# Substitutions in a minibinder against a Mobilicoccus phosphopantetheinyl transferase

The starting design was a 65-residue minibinder that set helices and a pair of strands against a putative phosphopantetheinyl transferase from Mobilicoccus. All structures and binding effects here were computed, not measured.

Target sequence: MCPVNEPACDEVHVYSTSTDFAPWADHLLDDVERGTLATLHRARDRAGYVSAHTLLRYALARHAGVPEAEQRFHRRCVLCGGPHGKPRLVPPGLSPTDALMADPGTPHVNLSYTGDRIVLALCADRPVGIDVERWDGTSFAGFASVALTPAEARELLEFDVAEREVARAVWWCRKEAVLKATGHGLRVDARRLRVTAPDHPPALLDWTDEAVPRPTVTMADLPVRGRYTAALAVAGDAPFAVRLHEVSAFTDTES

Starting binder: MKEPDYLEDLDASSLAVLILRYFSENGIDELAEEILTATTKELMAFIEEYDINIFFDDDFMYIVE

Predicted complex (target, then binder):
């Protein structure tokens, strides 16, 4: 984290809102997003999707200066080149379908949403990963066996039983943030990375995957209202400052 | 959206997390041990059998319904 007295360090802007932010704003979505929206079966999941992707546009309008309705994205996967990777805003005048765009120079972003909560991280120059999880989202039998290293599983047992539900959620959230920051996601076995226990500041401690090189990340926990936990990972080892933005409803003054 | 055609590219433990979460939310606790020891092929069969919809949004974020 950036020391309080340092005059300059990278900023990560974190936006937090609910799924009520903009469930009506589906006119802003592009063809890729409309395709996804059409496959979601539950009205709640569609409302959350529209609100999350509107929040993405809301934040980028404020940091990149492109109006929400004019934003275009490419989503090139770093692993396979397919259209399911992390979104990047396409600068005006360039085609979003240009497969040769390696780095458009626009801010790095990452979304996460679950239940009724949406979070978005934005950083000008560094890839970011953000994750939000319900406290009970990892309360299933066998979680430790599929998601924790042996050392982490032993650390979990050091927590009081009443604290273990939240502890599991924090561990998962921290790991997801790391894997989203690198663009690898769930292609990497969560048991091949170790993060600090929930009662310690977040950090990547160990990485045993042999196919994917160990990433360098700097991490933070994020405050979130309700029975949720959230975590942030930022590529590199430079300190950063978090700027929190709590937003309520998307207001379209033209409507 | 692209279909989850890369779902088979996920690590088996990652697939197991998604399936176990779905089972827990739907009260299917008796199958947990079978999921914990399953191969990727067996896990894909469970996804089909239970009609589990796994949608990947943006940055490998997923929605399971």
């Amino acid at each position: 984290m950036c020391p309080v007295n340092e005059p300059a360090c990278d900023e990560v802007h974190v936006y937090s809102t609910s799924t009520d932010f903009a469930p009506w704003a589906d006119h802003l979505l592009d063809d890729v997003e409309r395709g996804t929206l059409a496959t979601l079966h539950r009205a709640r999941d569609r409302a959350g999707y529209v609100s999350a992707h509107t929040l993405l546009r809301y934040a980028l309008a404020r940091h990149a200066g492109v109006p929400e309705a004019e934003q275009r994205f490419h989503r090139r996967c770093v692993l396979c080149g397919g259209p399911h990777g992390k979104p990047r805003l396409v600068p005006p005048g360039l085609s979003p379908t240009d497969a040769l765009m390696a780095d458009p120079g626009t801010p790095h972003v990452n979304l996460s949403y679950t239940g009724d909560r949406i979070v978005l991280a934005l950083c000008a120059d560094r890839p970011v990963g953000i994750d939000v999880e319900r406290w009970d989202g990892t309360s299933f039998a066998g979680f430790a066996s599929v998601a924790l290293t042996p050392a982490e599983a032993r650390e979990l047992l050091e927590f009081d039983v009443a604290e273990r539900e939240v502890a599991r959620a924090v561990w998962w959230c921290r790991k997801e943030a790391v894997l989203k920051a690198t663009g690898h996601g769930l292609r990497v076995d969560a048991r091949r990375l170790r993060v600090t226990a929930p009662d310690h500041p977040p950090a990547l401690l160990d990485w045993t995957d042999e196919a994917v090189p160990r990433p360098t990340v700097t991490m933070a926990d994020l405050p979130v209202r309700g029975r949720y936990t959230a975590a942030l990972a930022v590529a590199g080892d430079a300190p950063f400052a978090v700027r929190l933005h709590e937003v309520s409803a998307f207001t379209d003054t033209e409507s | 959206m692209k279909e989850p055609d890369y779902l088979e590219d996920l690590d088996a433990s990652s697939l197991a997390v998604l399936i176990l979460r779905y089972f827990s939310e739907n009260g299917i606790d008796e199958l947990a041990e079978e999921i914990l020891t399953a191969t990727t092929k067996e896990l894909m069969a469970f996804i089909e059998e239970y009609d589990i919809n796994i949608f990947f949004d943006d940055d490998f974020m997923y929605i399971v319904e």

The binder's second helix laid Val17 and Leu20 against a hydrophobic patch formed by target Phe140, Val146 and Trp172, while its Arg21 paired with target Glu133. On the binder's first strand, Asp57 hydrogen-bonded to target His53 and Tyr113. Below, residues are the binder's unless marked as the target's, and the reference is the best design so far.

## 1. S14E + D57H

The modelled interface held level, so the starting design remained the reference. His57 exchanged the aspartate's hydrogen bonds for contact with target Thr36. Glu14 reached target Trp172, but lost the serine's backbone bond to target Leu186 and approached the like-charged target Glu176.

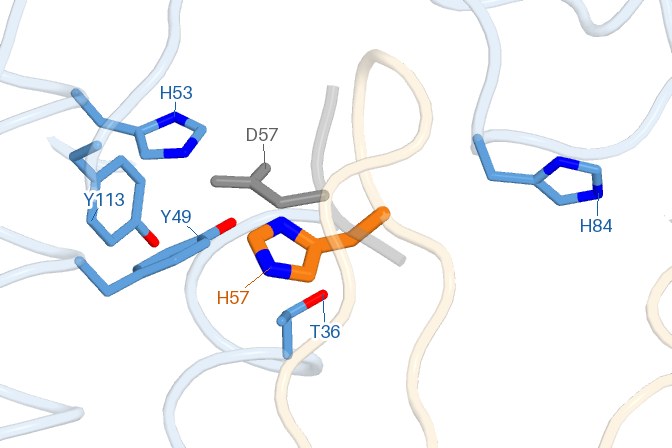
D57H near target Tyr49, His53 and Tyr113, with the old side chain gray, the new one orange and target residues blue. Each close-up shows one of several predicted models, with close polar atoms joined by dashes; only those that persist from model to model count as bonds in the text.

## 2. D11S

This variant was more likely to bind, by the model, and became the reference. Asp11, in the loop before the second helix, had sat beside target Asp189. Serine hydrogen-bonded to that carboxylate, probably turning a repulsion into an attraction.

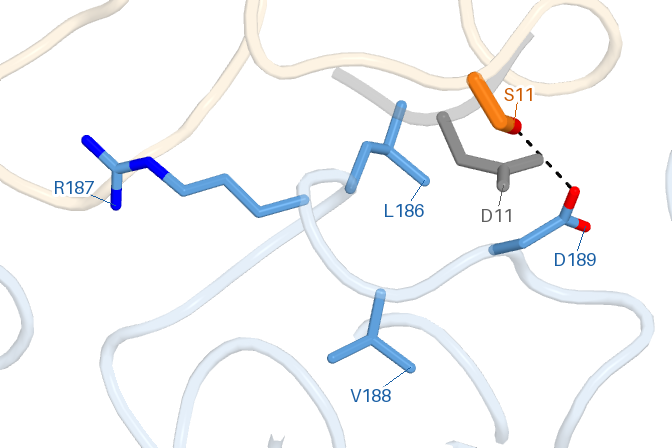
D11S beside target Leu186, Arg187, Val188 and Asp189.

## 3. L10E + V17I

The modelled interface deteriorated, and the pair was dropped. Glu10 bonded to the backbone of target Arg187, and Ile17 added contact with target Ala147. However, Asp9 lost its salt bridge to target Arg187 and Ser11 its bond to target Asp189, which may have outweighed those gains.

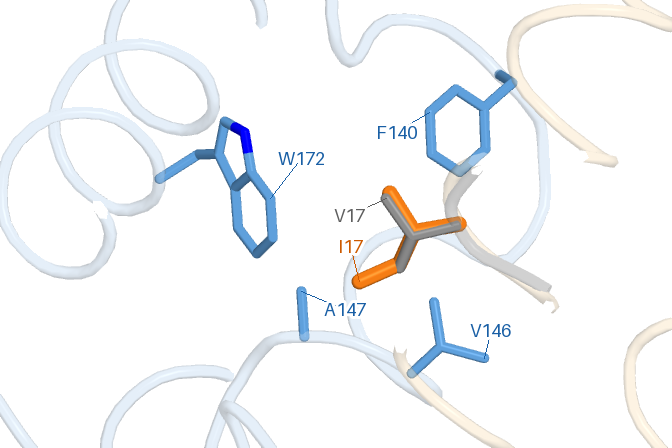
V17I among target Phe140, Val146, Ala147 and Trp172.

## 4. Y6R + L36V

Binding was about as likely as before, by the model, and the reference stayed. On the third helix, Val36 added contacts with target Ser145 and Val146. On the first, Arg6 lost the tyrosine's hydrogen bonds to target His84 and brought positive charge near target Arg187. The effects may have cancelled.

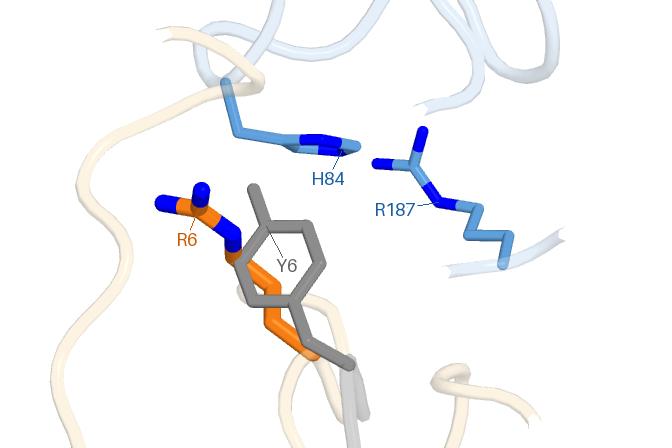
Y6R beside target His84 and Arg187.

## 5. L10R + L20A + D57N + D59N

These substitutions made the modelled interface deteriorate sharply and were discarded. In a shifted pose, Asn57 lacked the bonds to target His53 and Tyr113, and Asn59, between the strands, lacked the bond to the backbone of target Leu111. Neutral amides may replace these carboxylates poorly, though Arg10 and Ala20 also removed leucines from the interface.

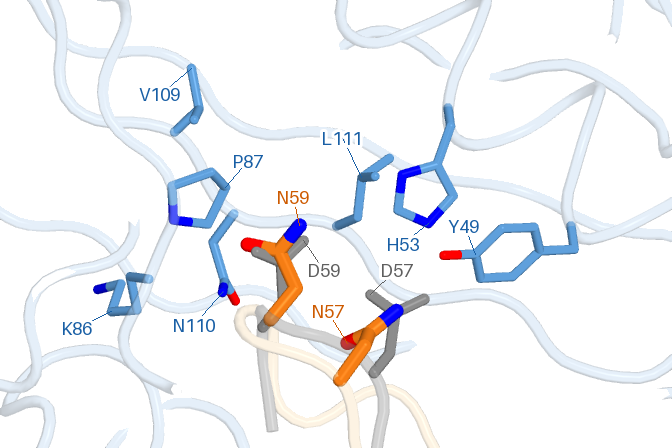
D59N and D57N near target Tyr49, His53, Asn110 and Leu111.

## 6. L10D + L20P + S24D + D57E

By the model, this variant was far less likely to bind, and it was set aside. The binder shifted, Asp10 lost the leucine's contacts, and the longer Glu57 bonded to target His53 but no longer to target Tyr113. Proline at position 20 may also have strained the second helix.

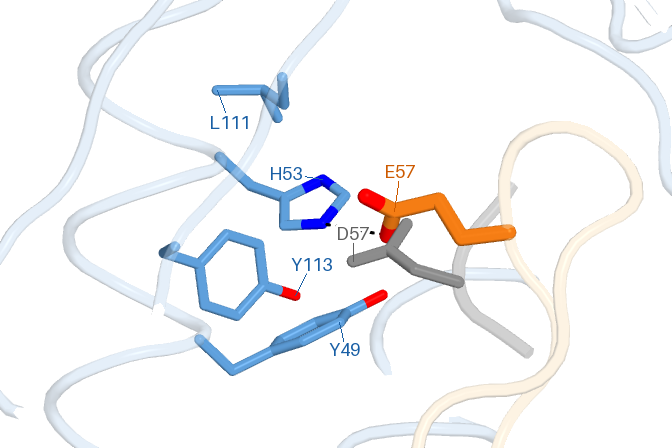
D57E near target Tyr49, His53, Leu111 and Tyr113.

## 7. D58G + F60E + Y62K + V64K

The modelled interface improved, and all four substitutions were carried forward. The pose shifted as the second strand traded hydrophobic contacts for polar ones. Glu60 formed a salt bridge with target Lys180 and a hydrogen bond with target Ser112, despite lying near target Asp131. Lys62 bonded to the backbone of target Tyr113, and Lys64 to target Thr39.

Gly58 gave up a salt bridge to target Arg75 but may have eased the turn between the strands. No single substitution can take the credit.

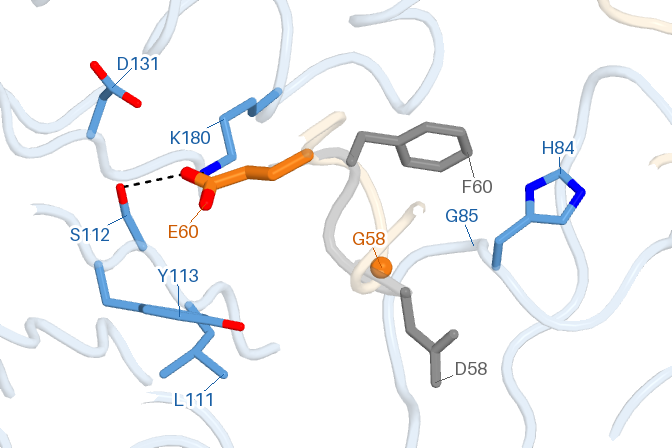
F60E and D58G near target His84, Ser112, Asp131 and Lys180.

## 8. P4L + D57Y + D59E + E65F

Binding became much less likely, by the model, so the reference stood. The binder moved, and neither Tyr57 nor Glu59 held a lasting contact. That removed Asp57's hydrogen bonds and Asp59's links to target Asn110 and Lys180, a plausible cause. Phe65 only grazed the target, and position 4 remained unengaged.

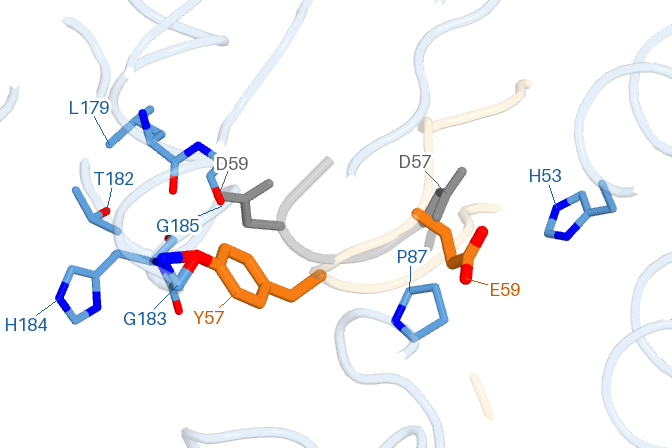
D57Y and D59E near target His53, Pro87 and Lys180, with the old binder overlaid on the new pose.

## 9. D9W + V17I

The modelled interface was essentially unchanged, and neither substitution was kept. Trp9 swapped the salt bridge with target Arg187 for contact with target Leu79, while Ile17 touched target Val146 in place of target Phe143. Isoleucine thus seemed tolerable, hinting that Glu10 was the liability in variant 3, although the reference differed.

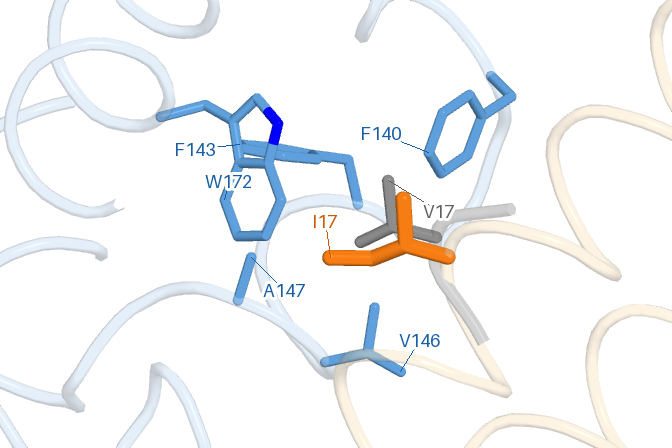
V17I among target Phe140, Phe143, Val146 and Trp172.

## 10. S24E + D59A + K64E + E65G

A large deterioration of the modelled interface ruled this variant out. The binder took a different pose, with Glu24 against target Phe140 and positions 59, 64 and 65 all disengaged. Stripping several polar contacts probably unmoored the C-terminal segment.

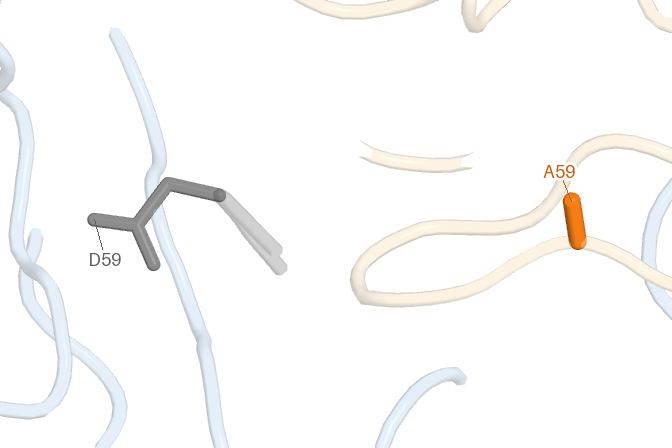
D59A with the old binder overlaid on the new pose and no target residue near enough to draw.

## 11. L10A + R21F + F56M + G58V

This combination was far less likely to bind, by the model, and was dropped. Phe21 lay against target Phe140 and Trp172 but could not reproduce arginine's salt bridge to target Glu133 or its bond to the backbone of target Gly137. As the pose shifted, position 56 left target Leu186. Ala10 offered less hydrophobic surface and Val58 may have stiffened the turn, so the cause remained unclear.

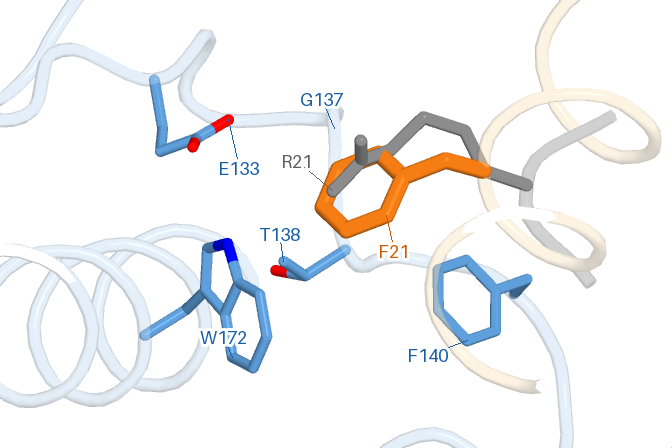
R21F among target Glu133, Gly137, Phe140 and Trp172.

## 12. A12V + A16V + F56Y + E60D

Here the modelled interface deteriorated, leaving the reference in place. The shorter Asp60 still paired with target Lys180 and sat near target Asp131, but no longer reached target Ser112. Asp59 lost its own salt bridge too. Since the valines kept the same partners and Tyr56 added target His84, lost reach at position 60 seemed the likeliest explanation.

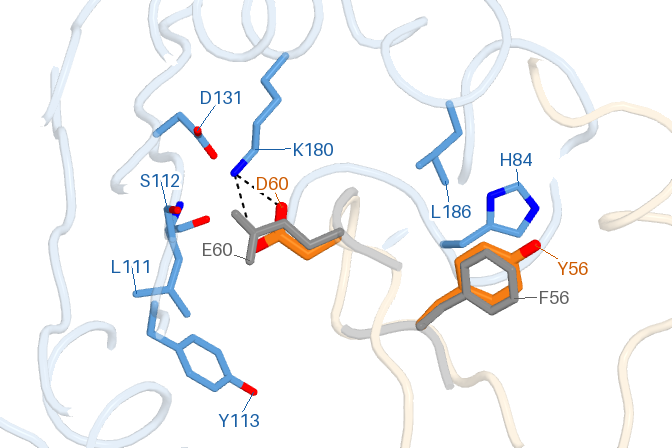
E60D and F56Y near target His84, Ser112, Lys180 and Leu186.

## 13. D9K + L36V

The pair improved the modelled interface and joined the reference. Lys9 rested against target Leu79 instead of pairing with target Arg187, and Val36 touched target Ser145 and Val146 as well as target Gly142. Elsewhere, Glu3 bonded to target His84, and Ser11 and Ser14 to the backbone of target Leu186. Val36 had made the same contacts in variant 4 without a net gain, so its share was uncertain.

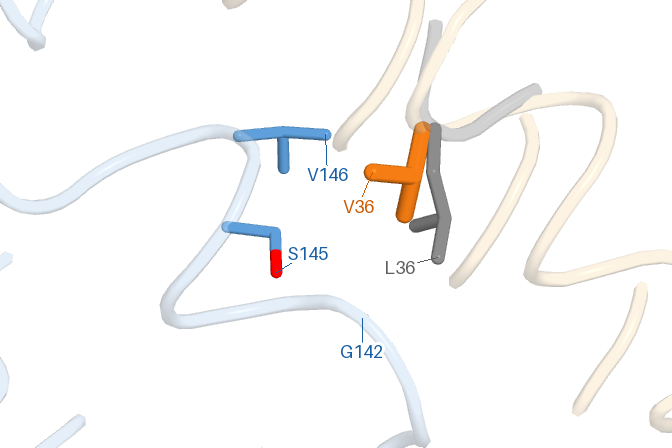
L36V beside target Gly142, Ser145 and Val146.

## 14. K2E + R21H

By the model, binding was about equally likely, and the reference was retained. Glu2 had no stable partner. His21 stayed against target Phe140 but lost both of arginine's polar links, suggesting that their loss alone did not explain variant 11.

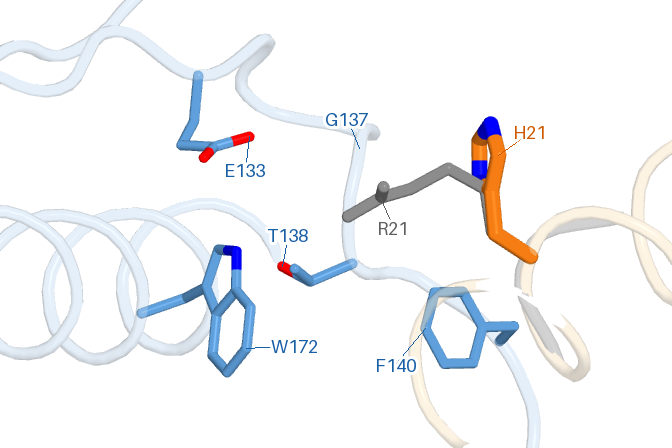
R21H near target Glu133, Gly137 and Phe140.

## 15. D59N + K62R

The modelled interface deteriorated greatly, and both substitutions were rejected. Arg62 added a hydrogen bond to target Tyr113. Asn59 settled against target Pro87 and Leu111 and lost the backbone pairing with target His84, while Glu60 lost packing against target Lys180. Removing negative charge near target Lys86 and Lys180 may have been costly, though D59N was never tested alone.

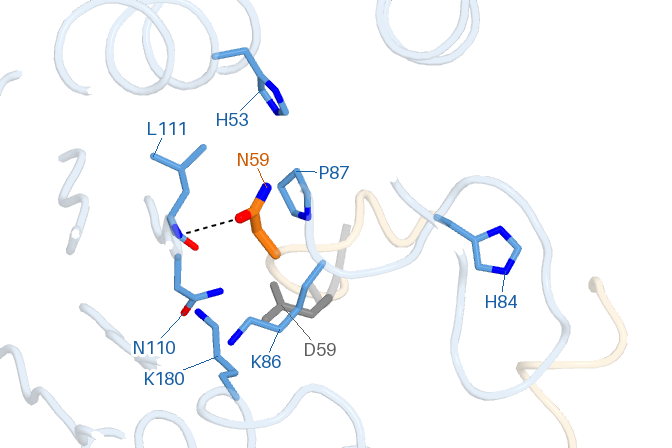
D59N among target His84, Lys86, Asn110, Leu111 and Lys180.

## 16. L20I

The variant was less likely to bind, by the model, so leucine stayed. Leu20 had spanned target Phe140, Gly142 and Val146, whereas Ile20 reached only the first. Branching closer to the backbone apparently fitted this patch less well, despite similar hydrophobicity.

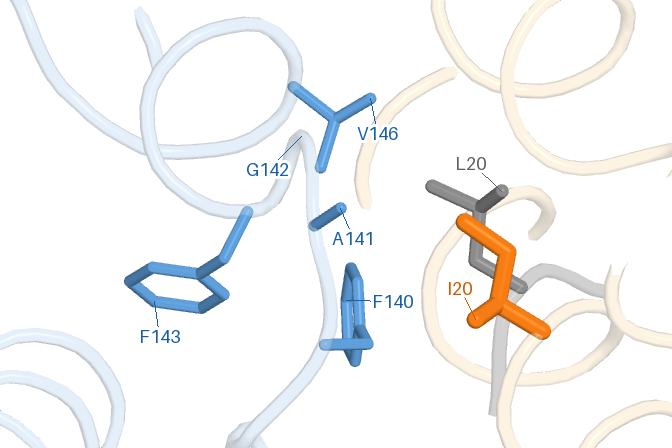
L20I beside target Phe140, Gly142 and Val146.

## 17. K2L

This substitution left the modelled interface about level and was not adopted. Near the N-terminus, Lys2 had only brushed target Thr39 and Leu2 found no lasting contact, so the position probably contributed little.

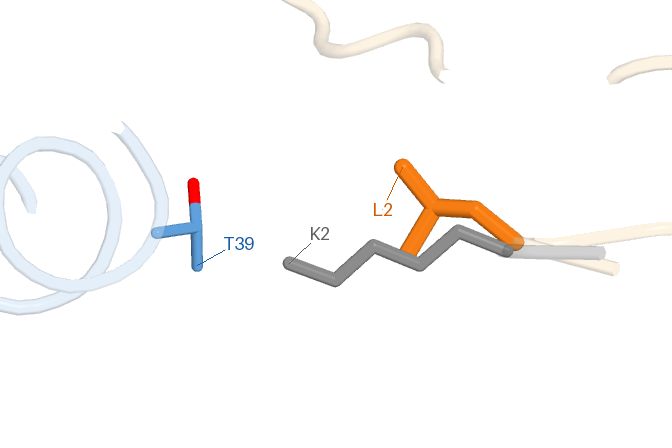
K2L near target Thr39.

## The final design and what the target wants

Variant 13 was the overall best and, by the model, far more likely to bind than the start. It carried D9K + D11S + L36V + D58G + F60E + Y62K + V64K.

Final binder: MKEPDYLEKLSASSLAVLILRYFSENGIDELAEEIVTATTKELMAFIEEYDINIFFDGDEMKIKE

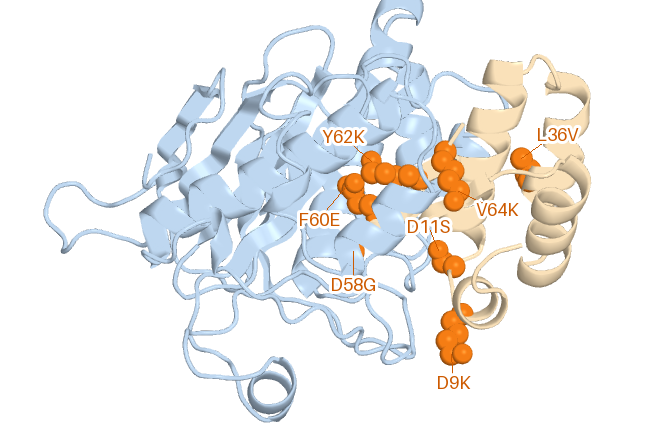
The final complex, with the target pale blue, the binder pale orange and side chains changed from the start as orange spheres.

The predictions favor hydrophobic helix faces combined with polar strands. Val17, Leu20 and Val36 cover the patch around target Phe140, Val146 and Trp172, with leucine preferred over isoleucine at position 20. Beside target Asp189, position 11 favors a small hydrogen-bond donor over an acid. These two preferences rest on single substitutions and are the clearest.

Combined substitutions suggest the rest: Asp57 for target His53 and Tyr113, Asp59 for target Asn110 and nearby lysines, and the longer Glu60 for target Ser112 and Lys180. A flexible Gly58 and hydrogen-bonding Lys62 and Lys64 accompany them, while positions 2 and 9 appear more forgiving.

The predictions argue against acids at positions 10 and 11 and against replacing Asp57 or Asp59. Only one variant that changed Asp57 held level, and every variant that changed Asp59 was predicted to be far less likely to bind.